Designing a nanobody against a Halobellus DUF7344 protein

The target was a DUF7344 domain-containing protein from Halobellus, possibly a single domain of it: MVYSRNGADSSAERREDSEQLADDQLYQALASRTRRRLLFFLLDEKESTVETVATVLAGWNADETGSMSTAADRDKILLELSHNHLPRLEEAGLLSYDRQGGDLRIERLDPLLAALVSKSVDSERMPES

The starting nanobody, numbered sequentially along its chain, was: QVQLAETGGGLVQPGGARTLSCAASESVSSFLLMGWYRQAPGKPRELVAEIFIDGTTNYGDSLKGRFTISRDNAANTVNLQMNNLAPEDTALYYCNAHRLKGRLVLEYWGQGTQVTVSS

All structures and binding effects described here were computed rather than measured.

In round 1, the binder mutation L104->T was predicted to preserve affinity relative to the starting design. It put a small polar side chain in place of a hydrophobic one in CDR3. Neither version could be placed reliably on the target, so there were no contacts to interpret.

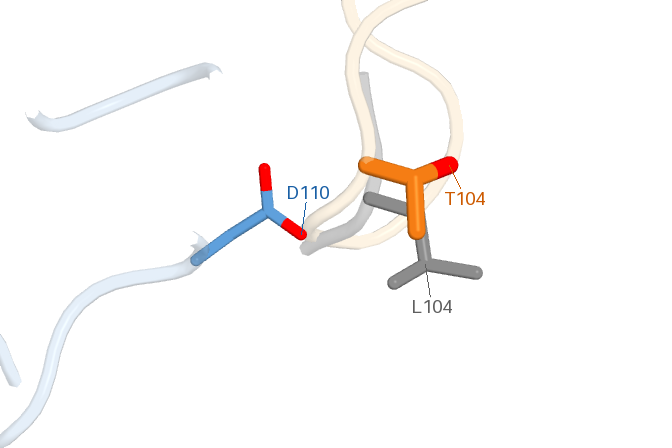
L104->T beside target D110, with the old side chain gray, the new one orange and target residues blue. Dashes in these pictures mark polar contacts in a single prediction; only those that persist from model to model count as bonds in the text.

For L100->R in round 2, the model expected binding to fall. This added a positive charge to CDR3, but the pose remained too uncertain to say why it fared worse.

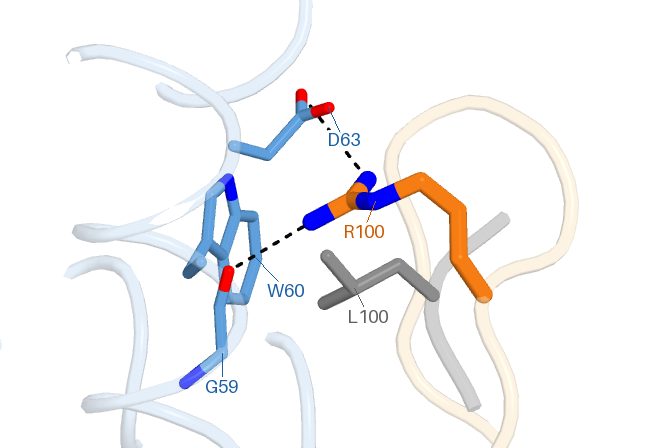
L100->R near target G59, W60 and D63, with the old binder laid onto the new pose.

With L104->G in round 3, predicted binding held steady. Removing the side chain mattered as little as swapping it for threonine, and the binder still had no settled position.

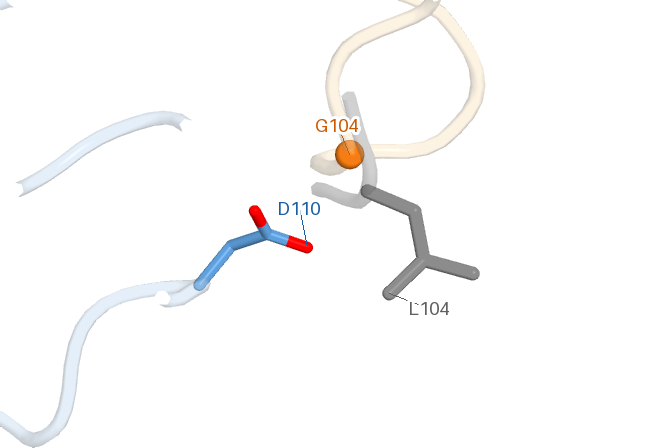
L104->G beside target D110.

In round 4, the predicted effect of L32->Y was a decrease in binding. The mutation placed an aromatic ring in CDR1, with no trustworthy pose to explain the loss.

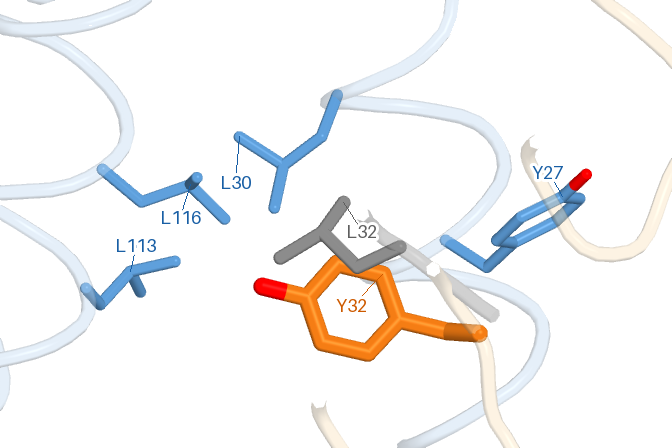
L32->Y with target Y27, L30, L113 and L116.

For L32->W in round 5, computed binding was lower. Both aromatics had now done worse than leucine, perhaps because of their bulk, although the placement was again unreliable. The starting design remained the running best.

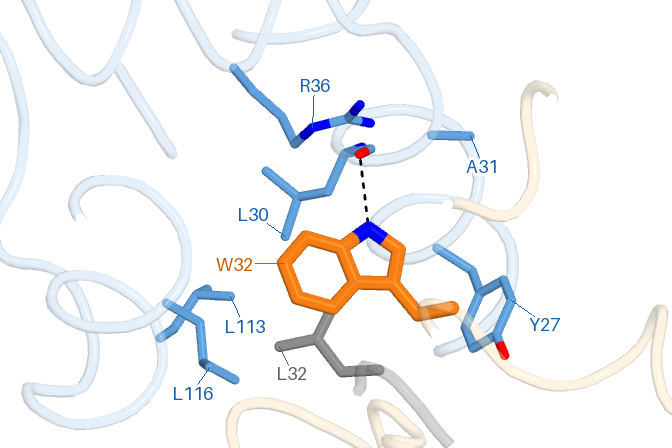
L32->W with target Y27, L30, A31, R36, L113 and L116.

In round 6, L106->F was predicted to enhance affinity, and it was carried forward. The binder now had a pose that could be interpreted, yet F106 itself made no consistent contact with the target. The ring may have helped indirectly by shaping CDR3, but the contacts did not explain the gain.

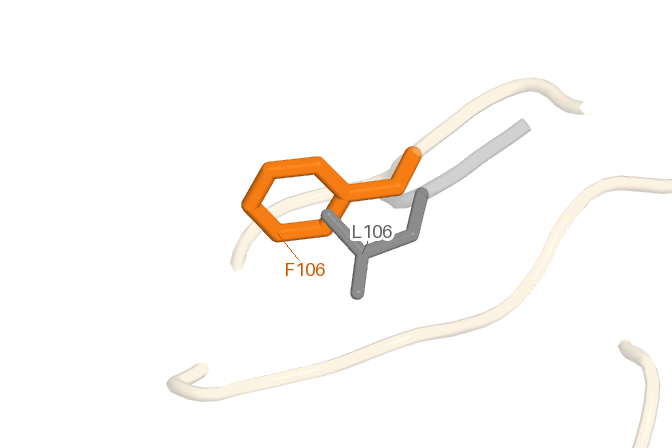
L106->F, with no target residue close enough to be drawn.

For H98->Y in round 7, the model expected binding to rise, and this became the running best. In CDR3, histidine had rested against target L116, whereas tyrosine reached both L112 and L116. The larger ring probably covered these helical leucines better, outweighing the loss of packing between binder L32 and target Y27.

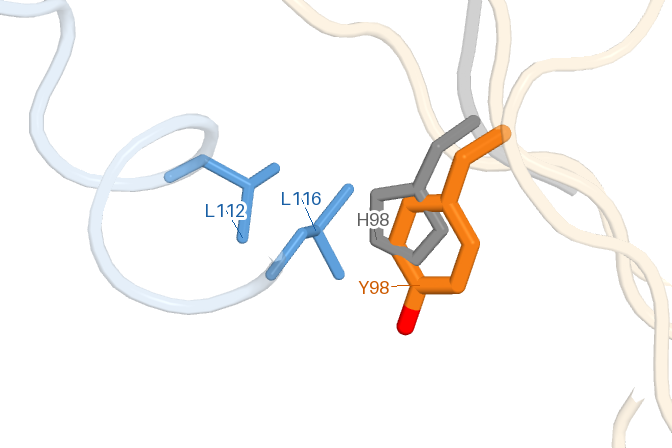
H98->Y with target L112 and L116.

With L33->F in round 8, predicted binding weakened. This CDR1 leucine had only grazed target L116 and K119, and phenylalanine packed against both. Binder L32 also regained target Y27, and binder N58 formed a hydrogen bond to target S123. These added contacts did not account for the decline, a reminder that touching more of the target need not help.

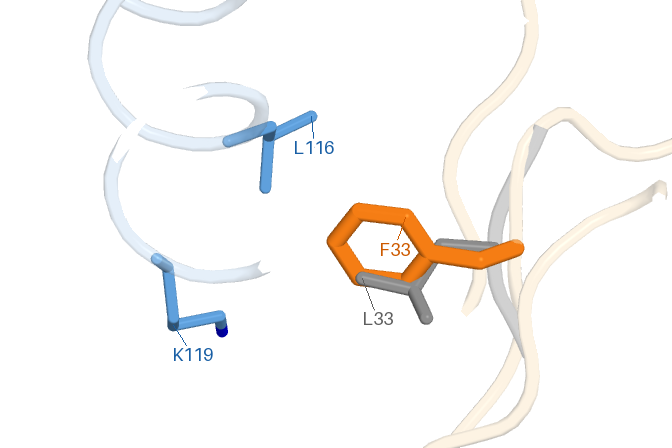
L33->F with target L116 and K119.

In round 9, the predicted effect of Y98->D was a decrease in binding. Aspartate kept contact with target L116 and formed a salt bridge with K119, but let go of L112, while binder F52 picked up target L116. The ion pair apparently could not repay the cost of replacing a ring with a charge beside two leucines.

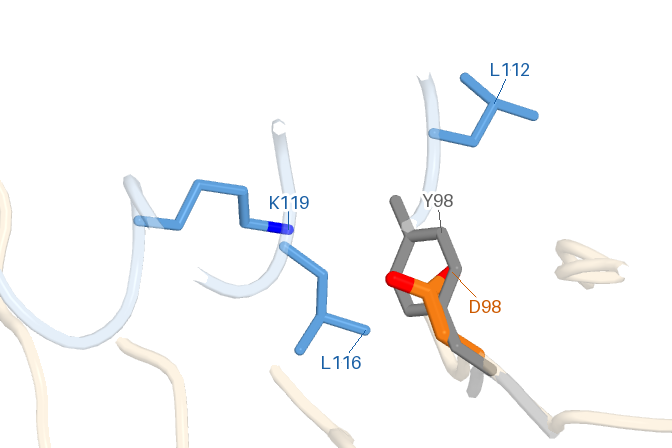
Y98->D with target L112, L116 and K119.

For R99->K in round 10, computed binding was steady, and the running best kept its arginine. Both positive side chains merely brushed target Y27, which suggests that this CDR3 position contributed little directly. Binder L32 regained its packing on target Y27 without evident benefit.

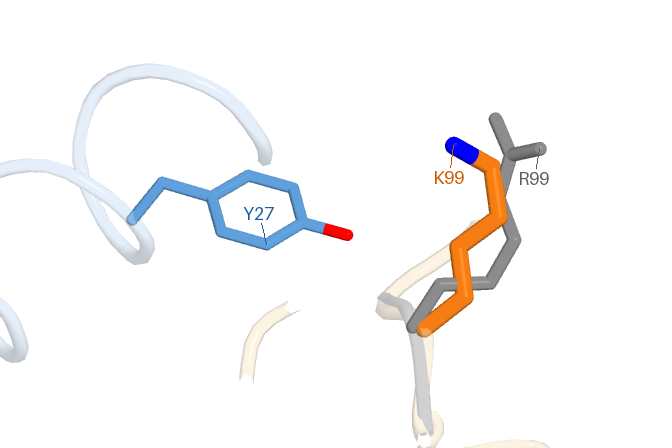
R99->K beside target Y27.

In round 11, G102->L was predicted to reduce affinity relative to the running best. The backbone hydrogen bond from this CDR3 residue to target D23 survived, leucine added packing on target E19, and binder L32 again met target Y27. A charged glutamate is a poor partner for leucine, but no lost contact explained the result.

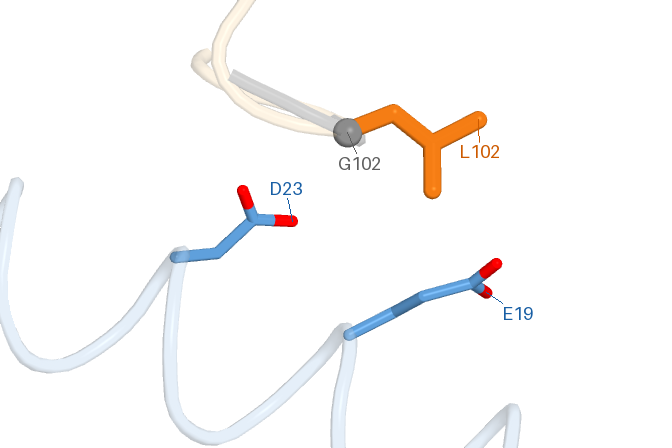
G102->L with target E19 and D23.

For Y98->H together with F106->P in round 12, the model expected binding to fall sharply. Tyrosine had covered target L112 and L116, and now the whole pose became uncertain. H98 had supported a pose alongside F106 in round 6, so proline was the likely cause of that uncertainty, perhaps because its rigid backbone distorted CDR3.

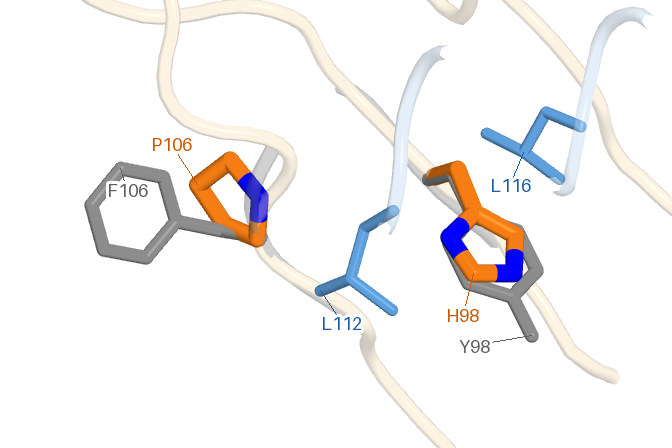
Y98->H and F106->P with target L112 and L116.

With F52->W in round 13, predicted binding improved, giving a new running best. In CDR2, phenylalanine had packed only on target S120. Tryptophan spread across R36, L116, V117 and S120, and also hydrogen-bonded to S120. Its broad ring system, with an NH donor that phenylalanine lacks, seemed well suited to this partly polar, partly hydrophobic surface. Binder E50 and N58 also gained hydrogen bonds to target S120. At target Y27, packing by binder L32 returned while a backbone hydrogen bond from binder S30 disappeared.

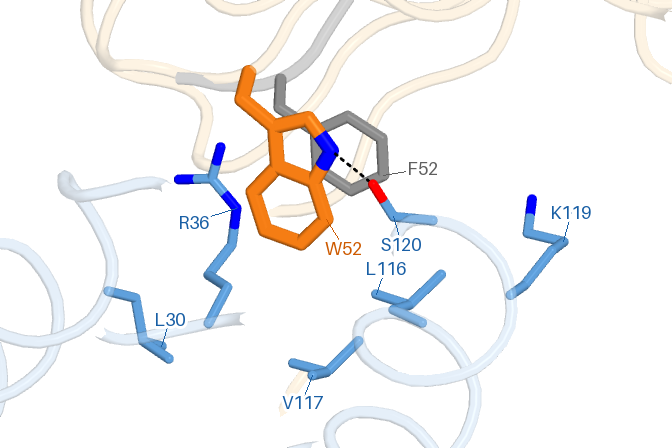
F52->W with target L30, R36, L116, V117, K119 and S120.

In round 14, the predicted effect of W52->F with G102->S was a large decrease in binding. Phenylalanine packed only on target K119 and S120, and the hydrogen bonds to S120 from binder positions 50, 52 and 58 all vanished. Serine kept the backbone bond to target D23 and added a hydrogen bond to E19, and binder S30 recovered its bond to target Y27. Undoing round 13 probably caused part of the loss, but serine may have contributed too.

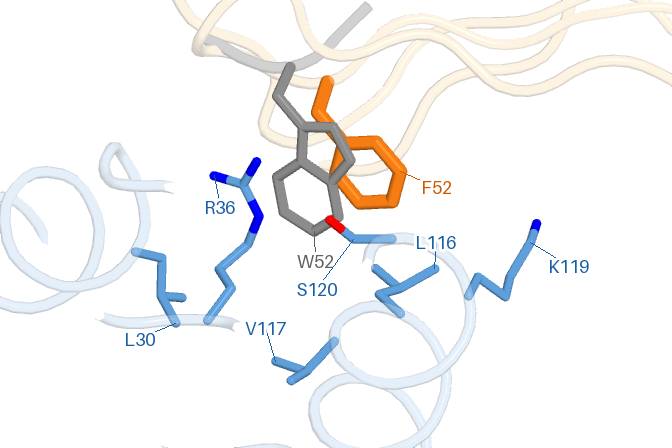
W52->F with target L30, R36, L116, V117, K119 and S120.

For K101->S with G102->L in round 15, computed binding was steady, and neither mutation was kept. At CDR3 position 101, lysine and serine both made only glancing contact with target D23. L102 packed on target E19 and kept the backbone bond to D23, as in round 11. Its earlier penalty may have been offset by S101 or by the newer W52 background.

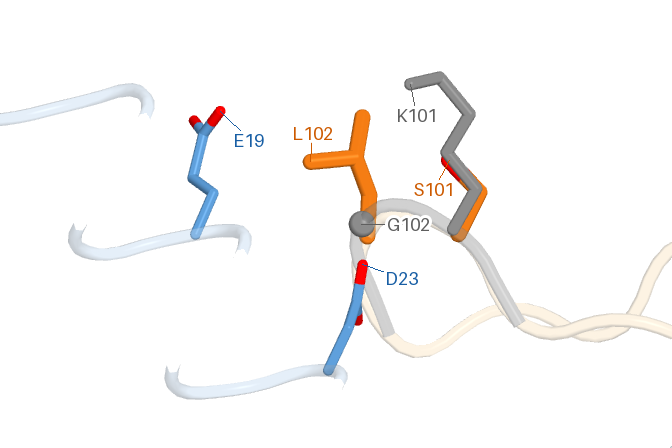
K101->S and G102->L with target E19 and D23.

In round 16, K101->S with V105->A was predicted to enhance affinity, and both joined the running best. S101 still only skimmed target D23. A105 retained valine's packing on target L112 and L113 and added a backbone hydrogen bond to D110. Binder L100 gained packing on target L113, and binder R103 bonded to the backbone of target G93. Meanwhile, binder E50 lost its bond to target S120, and W52 lost target V117. Smaller side chains may have let CDR3 settle closer, though neither mutation was tested alone.

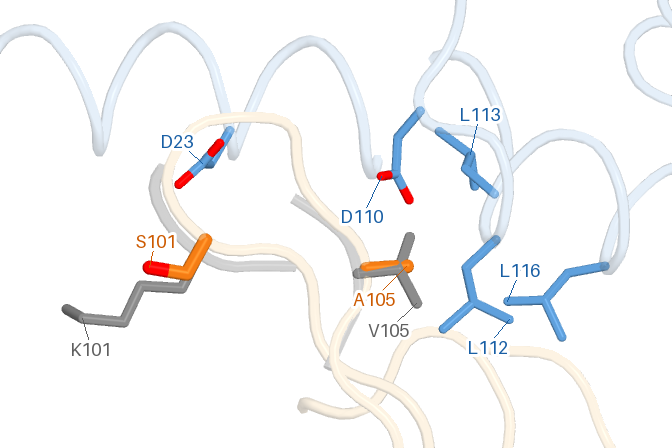
K101->S and V105->A with target D23, D110, L112, L113 and L116.

For F31->M in round 17, the model expected binding to fall. This CDR1 phenylalanine had lightly touched target Y27, while methionine made no lasting contact. Binder S30 regained its backbone bond to Y27, but binder L100 lost its packing on target L113. The ring may therefore have helped hold neighboring loops in place.

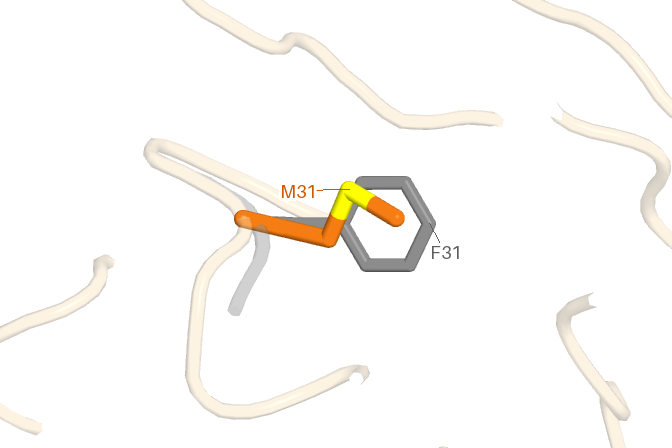
F31->M, with no target residue close enough to be drawn.

With W52->M in round 18, predicted binding weakened. Methionine kept only the packing on target R36, giving up L116, S120 and the hydrogen bond. New contacts from binder F106 and E107 to target G7 did not compensate. Like phenylalanine, methionine presumably lacked the breadth and the hydrogen-bond donor that suited this site.

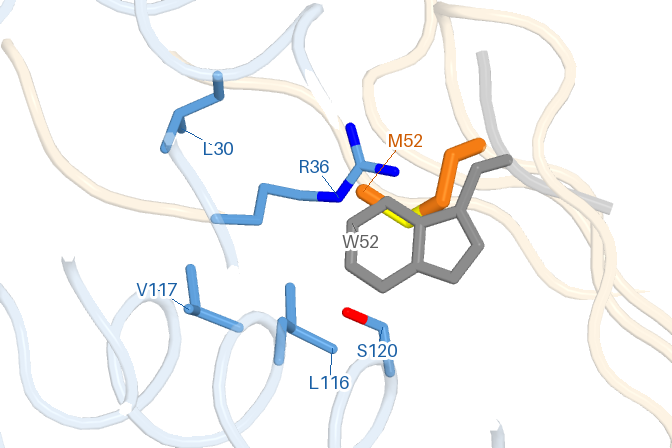
W52->M with target L30, R36, L116, V117 and S120.

The best design overall came from round 16 and carried F52->W, H98->Y, K101->S, V105->A and L106->F. It was predicted to bind far better than the starting design, with a confidently modelled interface. Its sequence was: QVQLAETGGGLVQPGGARTLSCAASESVSSFLLMGWYRQAPGKPRELVAEIWIDGTTNYGDSLKGRFTISRDNAANTVNLQMNNLAPEDTALYYCNAYRLSGRLAFEYWGQGTQVTVSS

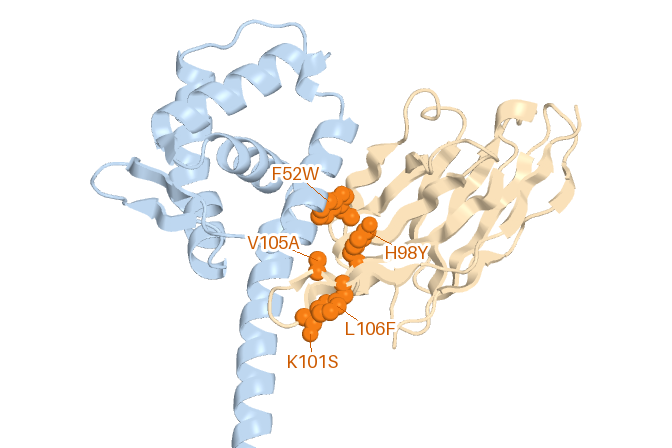
The final complex, with the target pale blue, the binder pale orange and side chains that differ from the start as orange spheres.

Taken together, the predictions favor a binder that covers the target's hydrophobic helical surface and forms hydrogen bonds around its edges. At binder position 52 they favor tryptophan, spanning target R36, L116 and S120. At 98 they favor tyrosine over target L112 and L116, and at 32 a leucine against target Y27 and L30. In CDR3, L100 lay on target L26, Y27 and L113, and the small A105, favored together with S101, sat on L112 and L113. F106 and F31 were preferred despite little direct contact.

The polar edges were held by the backbones of binder G102 and R103 at target D23, and by that of A105 at target D110. Binder D54 formed a salt bridge and T56 a hydrogen bond with target R36, while binder Y37 and N58 bonded to target K119 and S120, respectively. Those last four binder residues were never varied, so their importance is inferred from the structure alone.

The predictions argue against aromatics at binder positions 32 and 33, aspartate at 98, proline at 106 and smaller replacements for W52. Arginine at 100 also fared worse, though before the pose was reliable, and adding a side chain at 102 brought no evident gain. What they favor is a close fit to the target's leucines and Y27, with polar groups reserved for partners such as D23, R36, D110 and S120.